The target was a SPOR domain-containing protein from the Parcubacteria group.

Target sequence: MKKTEEKRVWRLEGYDTFEGGHDAFYPIEGEYESESAAQTAARQRLKKLERSQPSSSSGGQSSTGIQDRVYIVRPNGEKYRFSG

Starting binder sequence: GLSAKEKKELEIKKIKFEKFFKKLMDLLEEIKKKGEKYSPRIVNIVIEYLKSQRSKLEKWFVENFPVNITDKEIDLSVKDFVEKRLNRIKAKLQ

Co-folded model of the target and the binder:
């Protein structure tokens, strides 16, 4: 049997920490041709999120906290949290 | 338990949460009145959802927001939070 053709498209998803669980994931617009391009976009997304989502993620004061998380979705469907 | 400092910070955060929650409801009512981007049905679903989740929302706020959050940062967070809930419900109903 022929091997299933793999699309080499990376995507981003957000994770809403208030909702939590598997329903917390939401799509972020954009398709990328490489993991490096996806990581660049994810970094830009994190910077944008920091402006509107202050957080104390360490349990103390933090001006750099991020409430939403950004995940990179690989072409095979696996995803991992991008931390910057 | 909690140290005296931690108890004071918790009380401050609870007070700021009350402000945050009131601002959420006020903004949702304003958006409902305008009726421009979101139908009243979508807005009402979000209002009732957040009311039903008030305790979870307070815990989330206390755990994730800094004790020294400013009123301006609260306003920005309220705007961001409301918009995401409305968009989430809007997308589910399409």
């Amino acid at each position: 049997m022929k091997k299933t053709e793999e699309k080499r498209v990376w995507r981003l998803e957000g994770y809403d920490t208030f909702e939590g669980g598997h329903d917390a994931f939401y799509p972020i617009e954009g398709e990328y041709e490489s993991e490096s391009a996806a990581q660049t976009a994810a970094r830009q997304r994190l910077k944008k999120l920091e402006r509107s989502q202050p957080s104390s993620s360490s349990g103390g004061q933090s001006s750099t906290g991020i409430q939403d998380r950004v995940y990179i979705v690989r072409p095979n469907g696996e995803k991992y949290r991008f931390s910057g | 338990g909690l140290s005296a400092k931690e108890k004071k910070e918790l009380e401050i955060k609870k007070i700021k949460f009350e402000k945050f929650f009131k601002k959420l409801m006020d903004l949702l009512e304003e958006i409902k009145k305008k009726g421009e981007k979101y139908s009243p049905r979508i807005v009402n679903i979000v209002i009732e959802y957040l009311k039903s989740q008030r305790s979870k929302l307070e815990k989330w706020f206390v755990e994730n927001f800094p004790v020294n959050i400013t009123d301006k940062e609260i306003d920005l967070s309220v705007k961001d939070f409301v918009e995401k809930r409305l968009n989430r419900i809007k997308a589910k109903l399409q």

However plausible, all the structures and binding effects described here were computed rather than measured.

## Candidate 1

The starting binder received Leu50 to Val, Phe81 to Tyr, Arg85 to Ser and Arg88 to Asp. Predicted affinity was much lower, and no reliable complex emerged. In the parent's third helix, Phe81 lay against target Phe18, Arg85 formed salt bridges with target Asp16 and Glu19, and Arg88 touched the same glutamate. Trading positive charge for negative beside this acidic loop probably contributed.

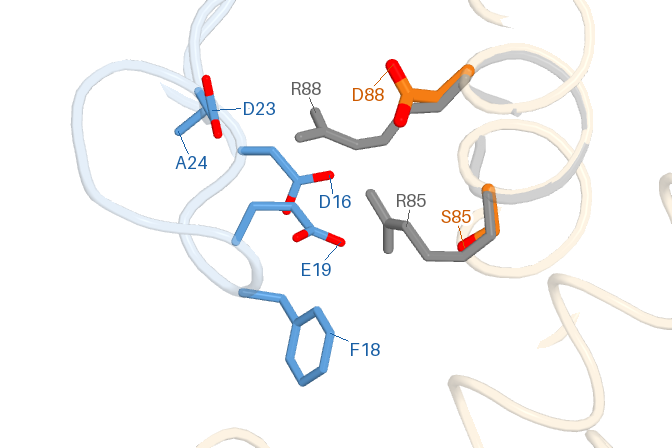
Arg85 to Ser and Arg88 to Asp, laid on the parent's pose near target Asp16, Glu19 and Asp23, with old side chains gray, new ones orange and target residues blue. The close-ups each come from a single predicted structure, whose polar contacts are dashed; the text counts only contacts that most of the models share.

## Candidate 2

Trp60 to Tyr, Asn64 to Leu, Lys72 to Glu and Lys84 to Arg together gave a much higher predicted affinity, and this candidate became the parent.

The pose shifted. In the second helix, Tyr60 kept the tryptophan's contact with target Phe18 and also reached target Ile66. Asn64 had made a backbone hydrogen bond to target Ser56; Leu64 bonded to target Ser57 instead and packed against target Gln53 and Ile66. Arg84 retained the lysine's salt bridge to target Asp68, exchanged the one to Asp16 for packing, and hydrogen-bonded to Tyr26, though it lay near the target's like-charged Arg45. Position 72 stayed out of contact. Better burial of target Ile66 may have helped, but no mutation was tested alone.

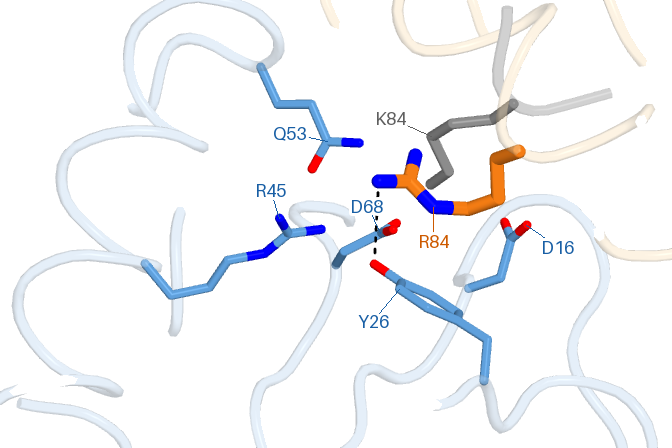
Lys84 to Arg among target Asp16, Tyr26, Arg45 and Asp68.

## Candidate 3

With Tyr49 to Asn, Asp80 to His and Arg84 to Val, predicted affinity was essentially unchanged, and the parent was retained. Asn49 gave up the tyrosine's contacts with target Phe18 and Glu19. Val84 still packed against target Asp16 and Tyr26, losing the arginine's polar bonds but also its possible repulsion from target Arg45. His80 stayed beside target Ser52 and added a hydrogen bond to target Asp68. Gains and losses may have cancelled.

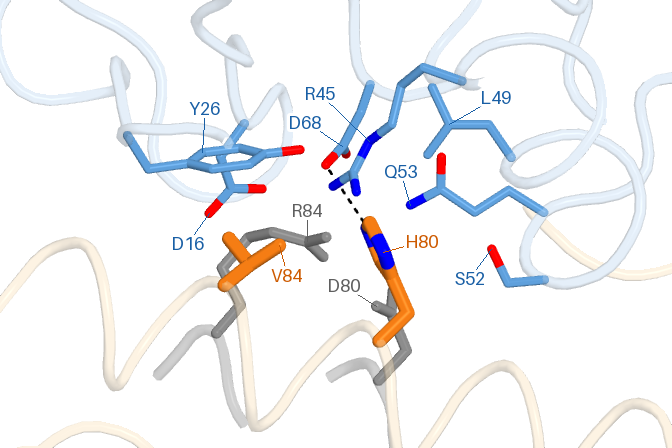
Arg84 to Val and Asp80 to His near target Tyr26, Ser52 and Asp68.

## Candidate 4

The combination of Tyr49 to Phe, Tyr60 to His, Leu76 to Met and Lys92 to Leu was computed to be strongly unfavorable. Lacking a hydroxyl, Phe49 lost the hydrogen bond to target Glu19, while Leu92 could not maintain the lysine's salt bridge to target Asp23. Met76 kept contact with target Arg51 but not Ser52. His60 still touched target Phe18 and Ile66 and added Thr17, although its smaller, more polar ring may have covered them less well.

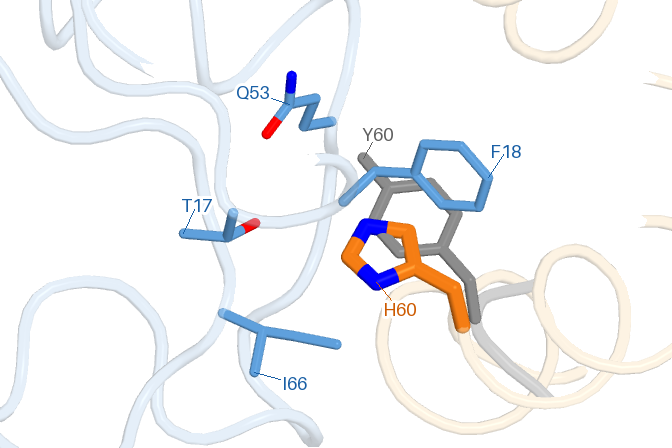
Tyr60 to His beside target Thr17, Phe18 and Ile66.

## Candidate 5

Predicted affinity was far lower after Lys56 to Phe, Arg84 to Glu and Arg85 to Lys, and the binding pose was uncertain. Phenylalanine could not reproduce the hydrogen bond from Lys56 to the backbone of target Phe18. Glu84 would also have brought negative charge toward target Asp16 and Asp68, a likely source of repulsion.

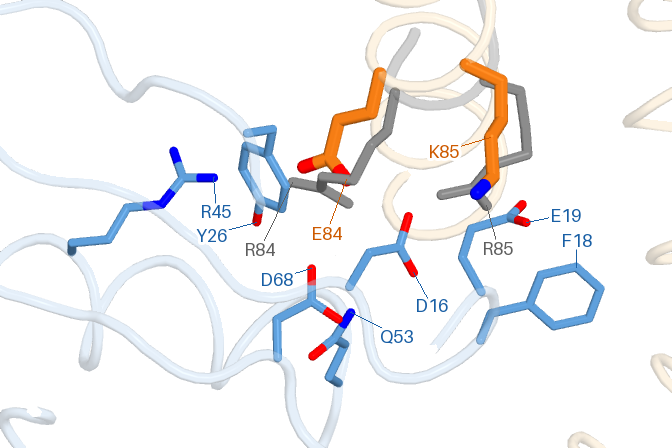
Arg84 to Glu and Arg85 to Lys on the parent's pose, near target Asp16, Glu19 and Asp68.

## Candidate 6

Leu57 to Phe, Ser77 to Glu, Asp80 to Asn and Arg84 to Glu were computed to be highly unfavorable as a group, leaving no dependable pose. Besides repeating the charge reversal at 84, they enlarged Leu57, which had rested on target Phe18, and Ser77, which had hydrogen-bonded to the backbone of target Ser52. Crowding was possible at either site.

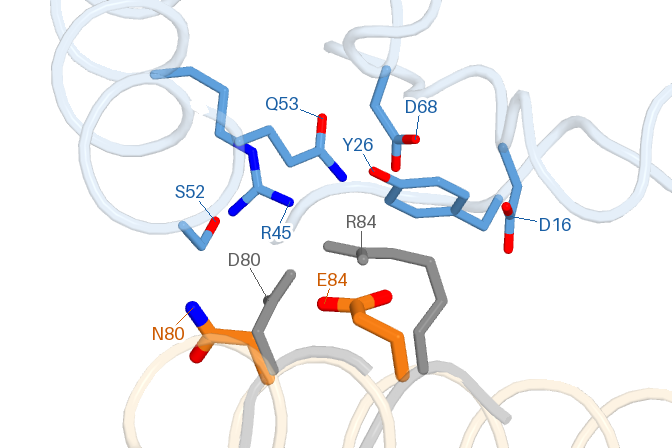
Arg84 to Glu and Asp80 to Asn on the parent's pose, near target Asp16, Ser52 and Asp68.

## Candidate 7

This candidate carried Lys56 to Glu, Leu57 to Met, Leu64 to Met and Lys92 to Arg, and its predicted affinity was much lower. Both methionines preserved the leucines' contacts, though perhaps at a cost in flexibility. Glu56 still touched target Phe18 but no longer donated a hydrogen bond to its backbone. At 92, a hydrogen bond to the backbone of target Asp23 replaced the salt bridge. Poorer charge matching was a plausible cause.

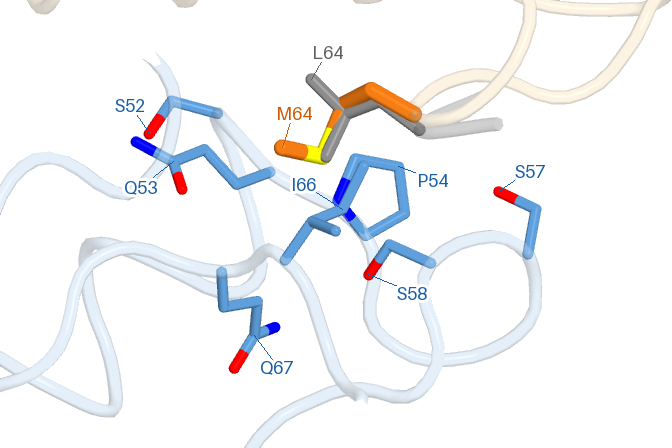
Leu64 to Met beside target Gln53, Ser57 and Ile66.

## Candidate 8

Introducing Tyr60 to Ile, Phe81 to Ile and Arg84 to Lys gave a far lower predicted affinity, with no well-defined complex. The starting binder had docked with Lys84, so suspicion fell more on removing the aromatic rings that flanked target Phe18. Isoleucine is shorter and branched, and may have left that ring poorly enclosed.

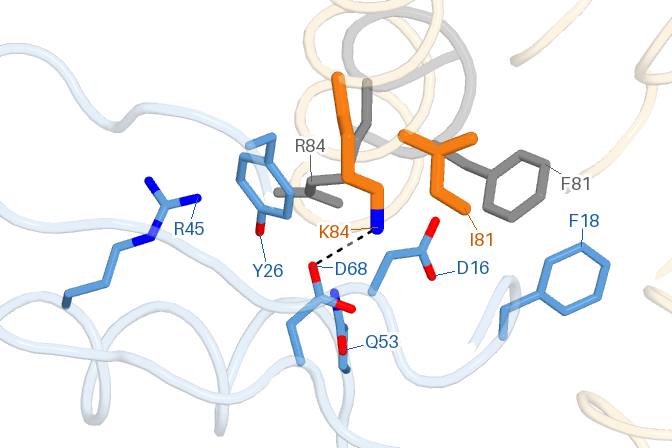
Arg84 to Lys and Phe81 to Ile near target Asp16, Phe18 and Tyr26.

## Candidate 9

Tyr49 to Arg, Leu57 to Ile, Tyr60 to Glu and Asp80 to Ile made a set computed to be very unfavorable. The binder could not be placed reliably. The parent's residues at 49, 57 and 60 had all touched target Phe18, and a carboxylate at 60 seemed especially ill suited to the nonpolar surface of target Phe18 and Ile66.

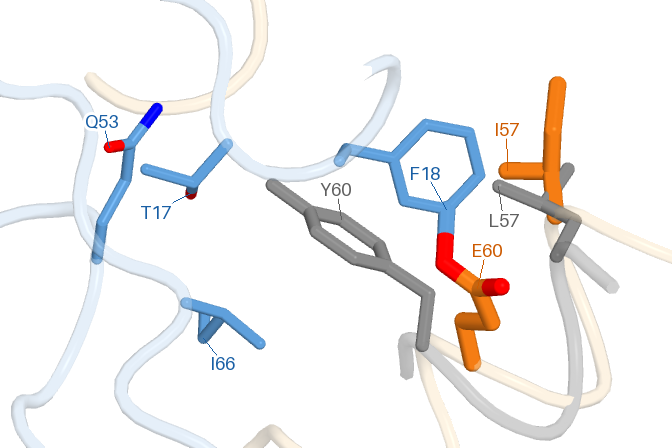
Tyr60 to Glu and Leu57 to Ile near target Phe18 and Ile66.

## Candidate 10

When Lys56 to Phe, Leu57 to His, Leu64 to Ser and Arg88 to Lys were combined, predicted affinity was sharply lower and the pose unresolved. Polar groups replaced the leucines that had covered target Phe18 and Ile66, probably weakening hydrophobic packing. Lys88 kept the charge that had paired with target Glu19, but with less reach.

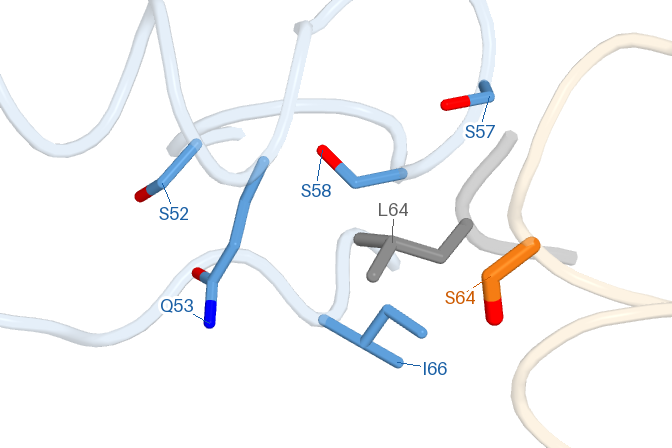
Leu64 to Ser near target Gln53, Ser57 and Ile66.

## Candidate 11

For Phe81 to Thr, Arg85 to Tyr and Arg88 to His, the computed effect was strongly unfavorable. Thr81 no longer reached target Phe18. Tyr85 offered a hydrogen bond to target Glu19 in place of the salt bridges to Asp16 and Glu19, and His88 left that glutamate for target Phe25 and Tyr26. New salt bridges from binder Asp80 and Arg84 apparently did not compensate.

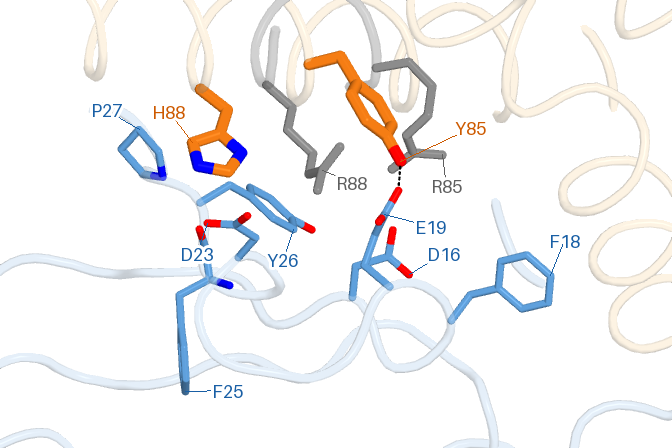
Arg88 to His and Arg85 to Tyr near target Asp16, Glu19, Phe25 and Tyr26.

## Candidate 12

Predicted affinity was lower with Tyr60 to Lys, Phe65 to Tyr, Pro66 to Glu and Asp80 to His. The pose shifted, and Lys60 touched target Ile66 but not Phe18. In the binder's loop, Tyr65 and Glu66 left target Pro54 for Ser57 and Ser56, respectively. His80 gained hydrogen bonds to target Ser52, Gln53 and Asp68, but the lost nonpolar packing seemed to matter more.

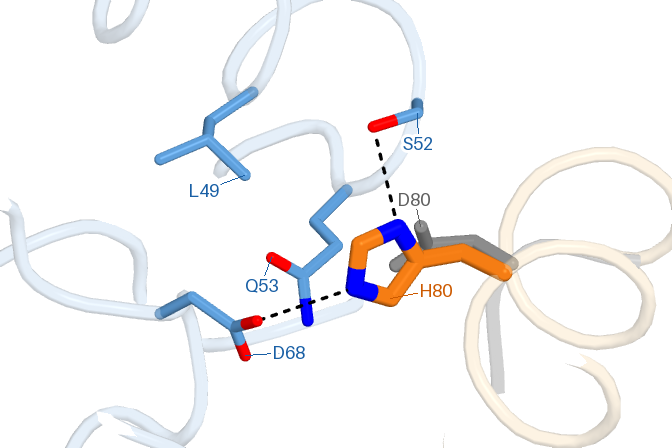
Asp80 to His near target Ser52, Gln53 and Asp68, with the parent laid on the new pose.

## Candidate 13

Tyr49 to Gln, Lys56 to Met, Leu57 to Lys and Phe65 to Gln left predicted affinity far lower, without a trustworthy pose. The first three altered the surroundings of target Phe18, putting a charge where leucine had packed. The last removed the ring that had rested on target Pro54, a pairing that generally suits aromatic side chains.

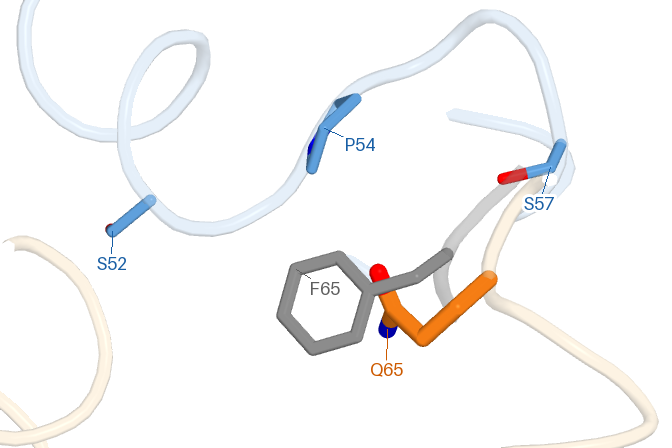
Phe65 to Gln near target Ser52, Pro54 and Ser57.

## Candidate 14

Together, Leu64 to Tyr, Leu76 to Tyr and Ser77 to Thr were computed to be markedly unfavorable. Tyr64 kept target Ile66 but lost Gln53, and its backbone bond moved from target Ser57 to Ser56. Tyr76 lost target Arg51, whereas Thr77 preserved the bond to target Ser52. The bulky rings may have fitted less snugly than leucine.

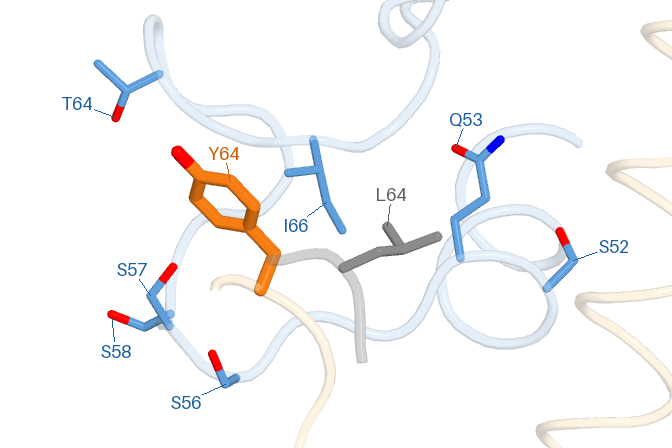
Leu64 to Tyr near target Gln53, Ser56, Ser57 and Ile66.

## Candidate 15

A much lower predicted affinity followed Leu57 to Tyr, Glu63 to Leu, Phe81 to Ala and Arg88 to Leu. No convincing complex formed. Around target Phe18, one side chain grew and another shrank, plausibly spoiling the fit. Leu88 could not form the salt bridge to target Glu19, and the effect of replacing Glu63, which had touched target Ile66, was unclear.

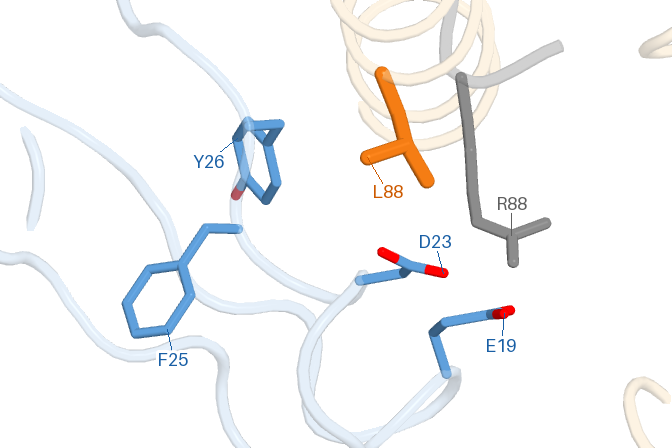
Arg88 to Leu near target Glu19, Asp23 and Tyr26.

## Candidate 16

The mutations Glu6 to Lys, Tyr49 to Lys, Leu64 to Asn and Arg85 to Gln were computed to be very unfavorable. Position 6 made no lasting contact, and Lys49 formed a salt bridge to target Glu19. However, Gln85 reduced the salt bridges with target Asp16 and Glu19 to hydrogen bonds, and Asn64 kept only target Ile66, losing Gln53 and Ser57. These losses probably outweighed the new ion pairs.

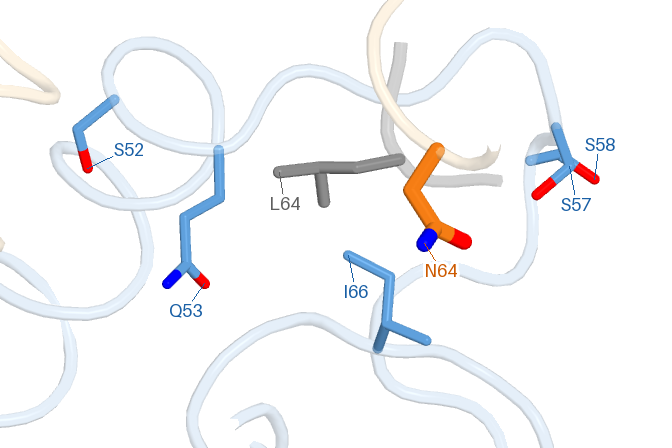
Leu64 to Asn beside target Gln53, Ser57 and Ile66.

## Candidate 17

With Leu24 to Val, Ser55 to Lys and Glu73 to Gln, predicted affinity was higher, and this candidate replaced the parent. None of the old residues had made steady contact with the target. Of the new ones, only Gln73 grazed it, at Pro54, while binder Tyr49 lost contact with target Phe18. The contacts did not explain the gain, though added positive charge may have suited the acidic site.

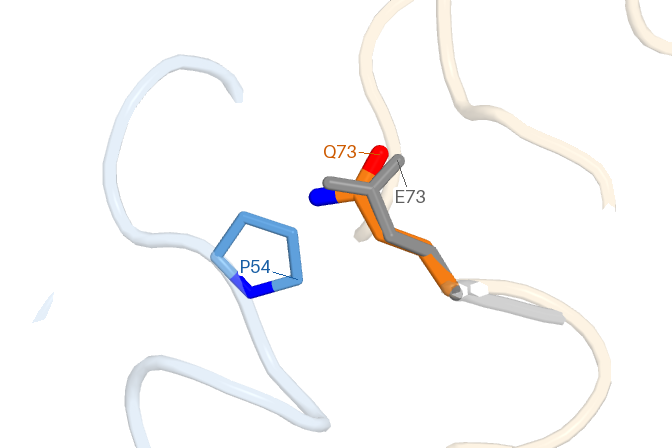
Glu73 to Gln beside target Pro54.

## Candidate 18

Against the new parent, Lys8 to Leu, Tyr60 to Trp, Leu64 to Asn and Arg85 to Lys gave a much lower predicted affinity. Position 8 stayed off the interface, and Trp60 and Lys85 kept their predecessors' contacts. Asn64 again lost target Gln53 and Ser57, while binder Glu63 and Phe81 lost target Ile66 and Phe18, respectively. This suggested, without isolating it, a role for Leu64 in seating the binder.

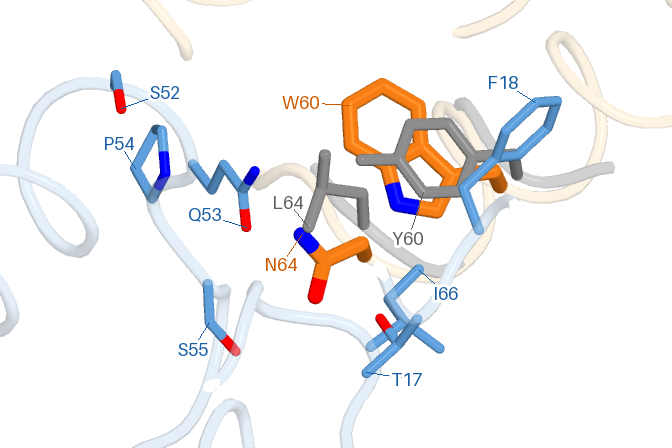
Leu64 to Asn and Tyr60 to Trp near target Phe18, Gln53 and Ile66.

## What the predictions favored

Candidate 17 was the best overall. It carried the mutations of candidate 2 along with its own, and its predicted affinity was much higher than that of the starting binder.

Final binder sequence: GLSAKEKKELEIKKIKFEKFFKKVMDLLEEIKKKGEKYSPRIVNIVIEYLKSQRKKLEKYFVELFPVNITDEQIDLSVKDFVERRLNRIKAKLQ

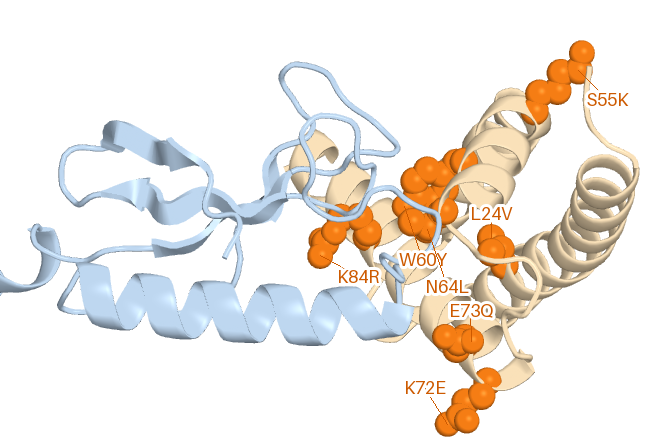
The final complex, with the target pale blue, the binder pale orange and side chains that differ from the start as orange spheres.

Because mutations always came in groups, the preferences at single positions remained inferences. The predictions favored enclosing target Phe18 with a leucine at binder position 57 and aromatic rings at 60 and 81, with Lys56 bonding to its backbone. Nearby, they favored Tyr60 and Leu64 against target Ile66, Phe65 and Pro66 against target Pro54, and Leu76 and a small hydrogen-bonding residue at 77 along target Arg51 and Ser52.

The target's acidic Asp16, Glu19 and Asp23 were best matched by long, positive side chains: Arg85, Arg88 and Lys92. Positions 49, 80 and 84 appeared more tolerant, at least when changed together. The predictions argued against acidic residues at 56, 60, 84 or 88, against reshaping the nonpolar packing around target Phe18, and against polar or bulkier replacements for Leu64.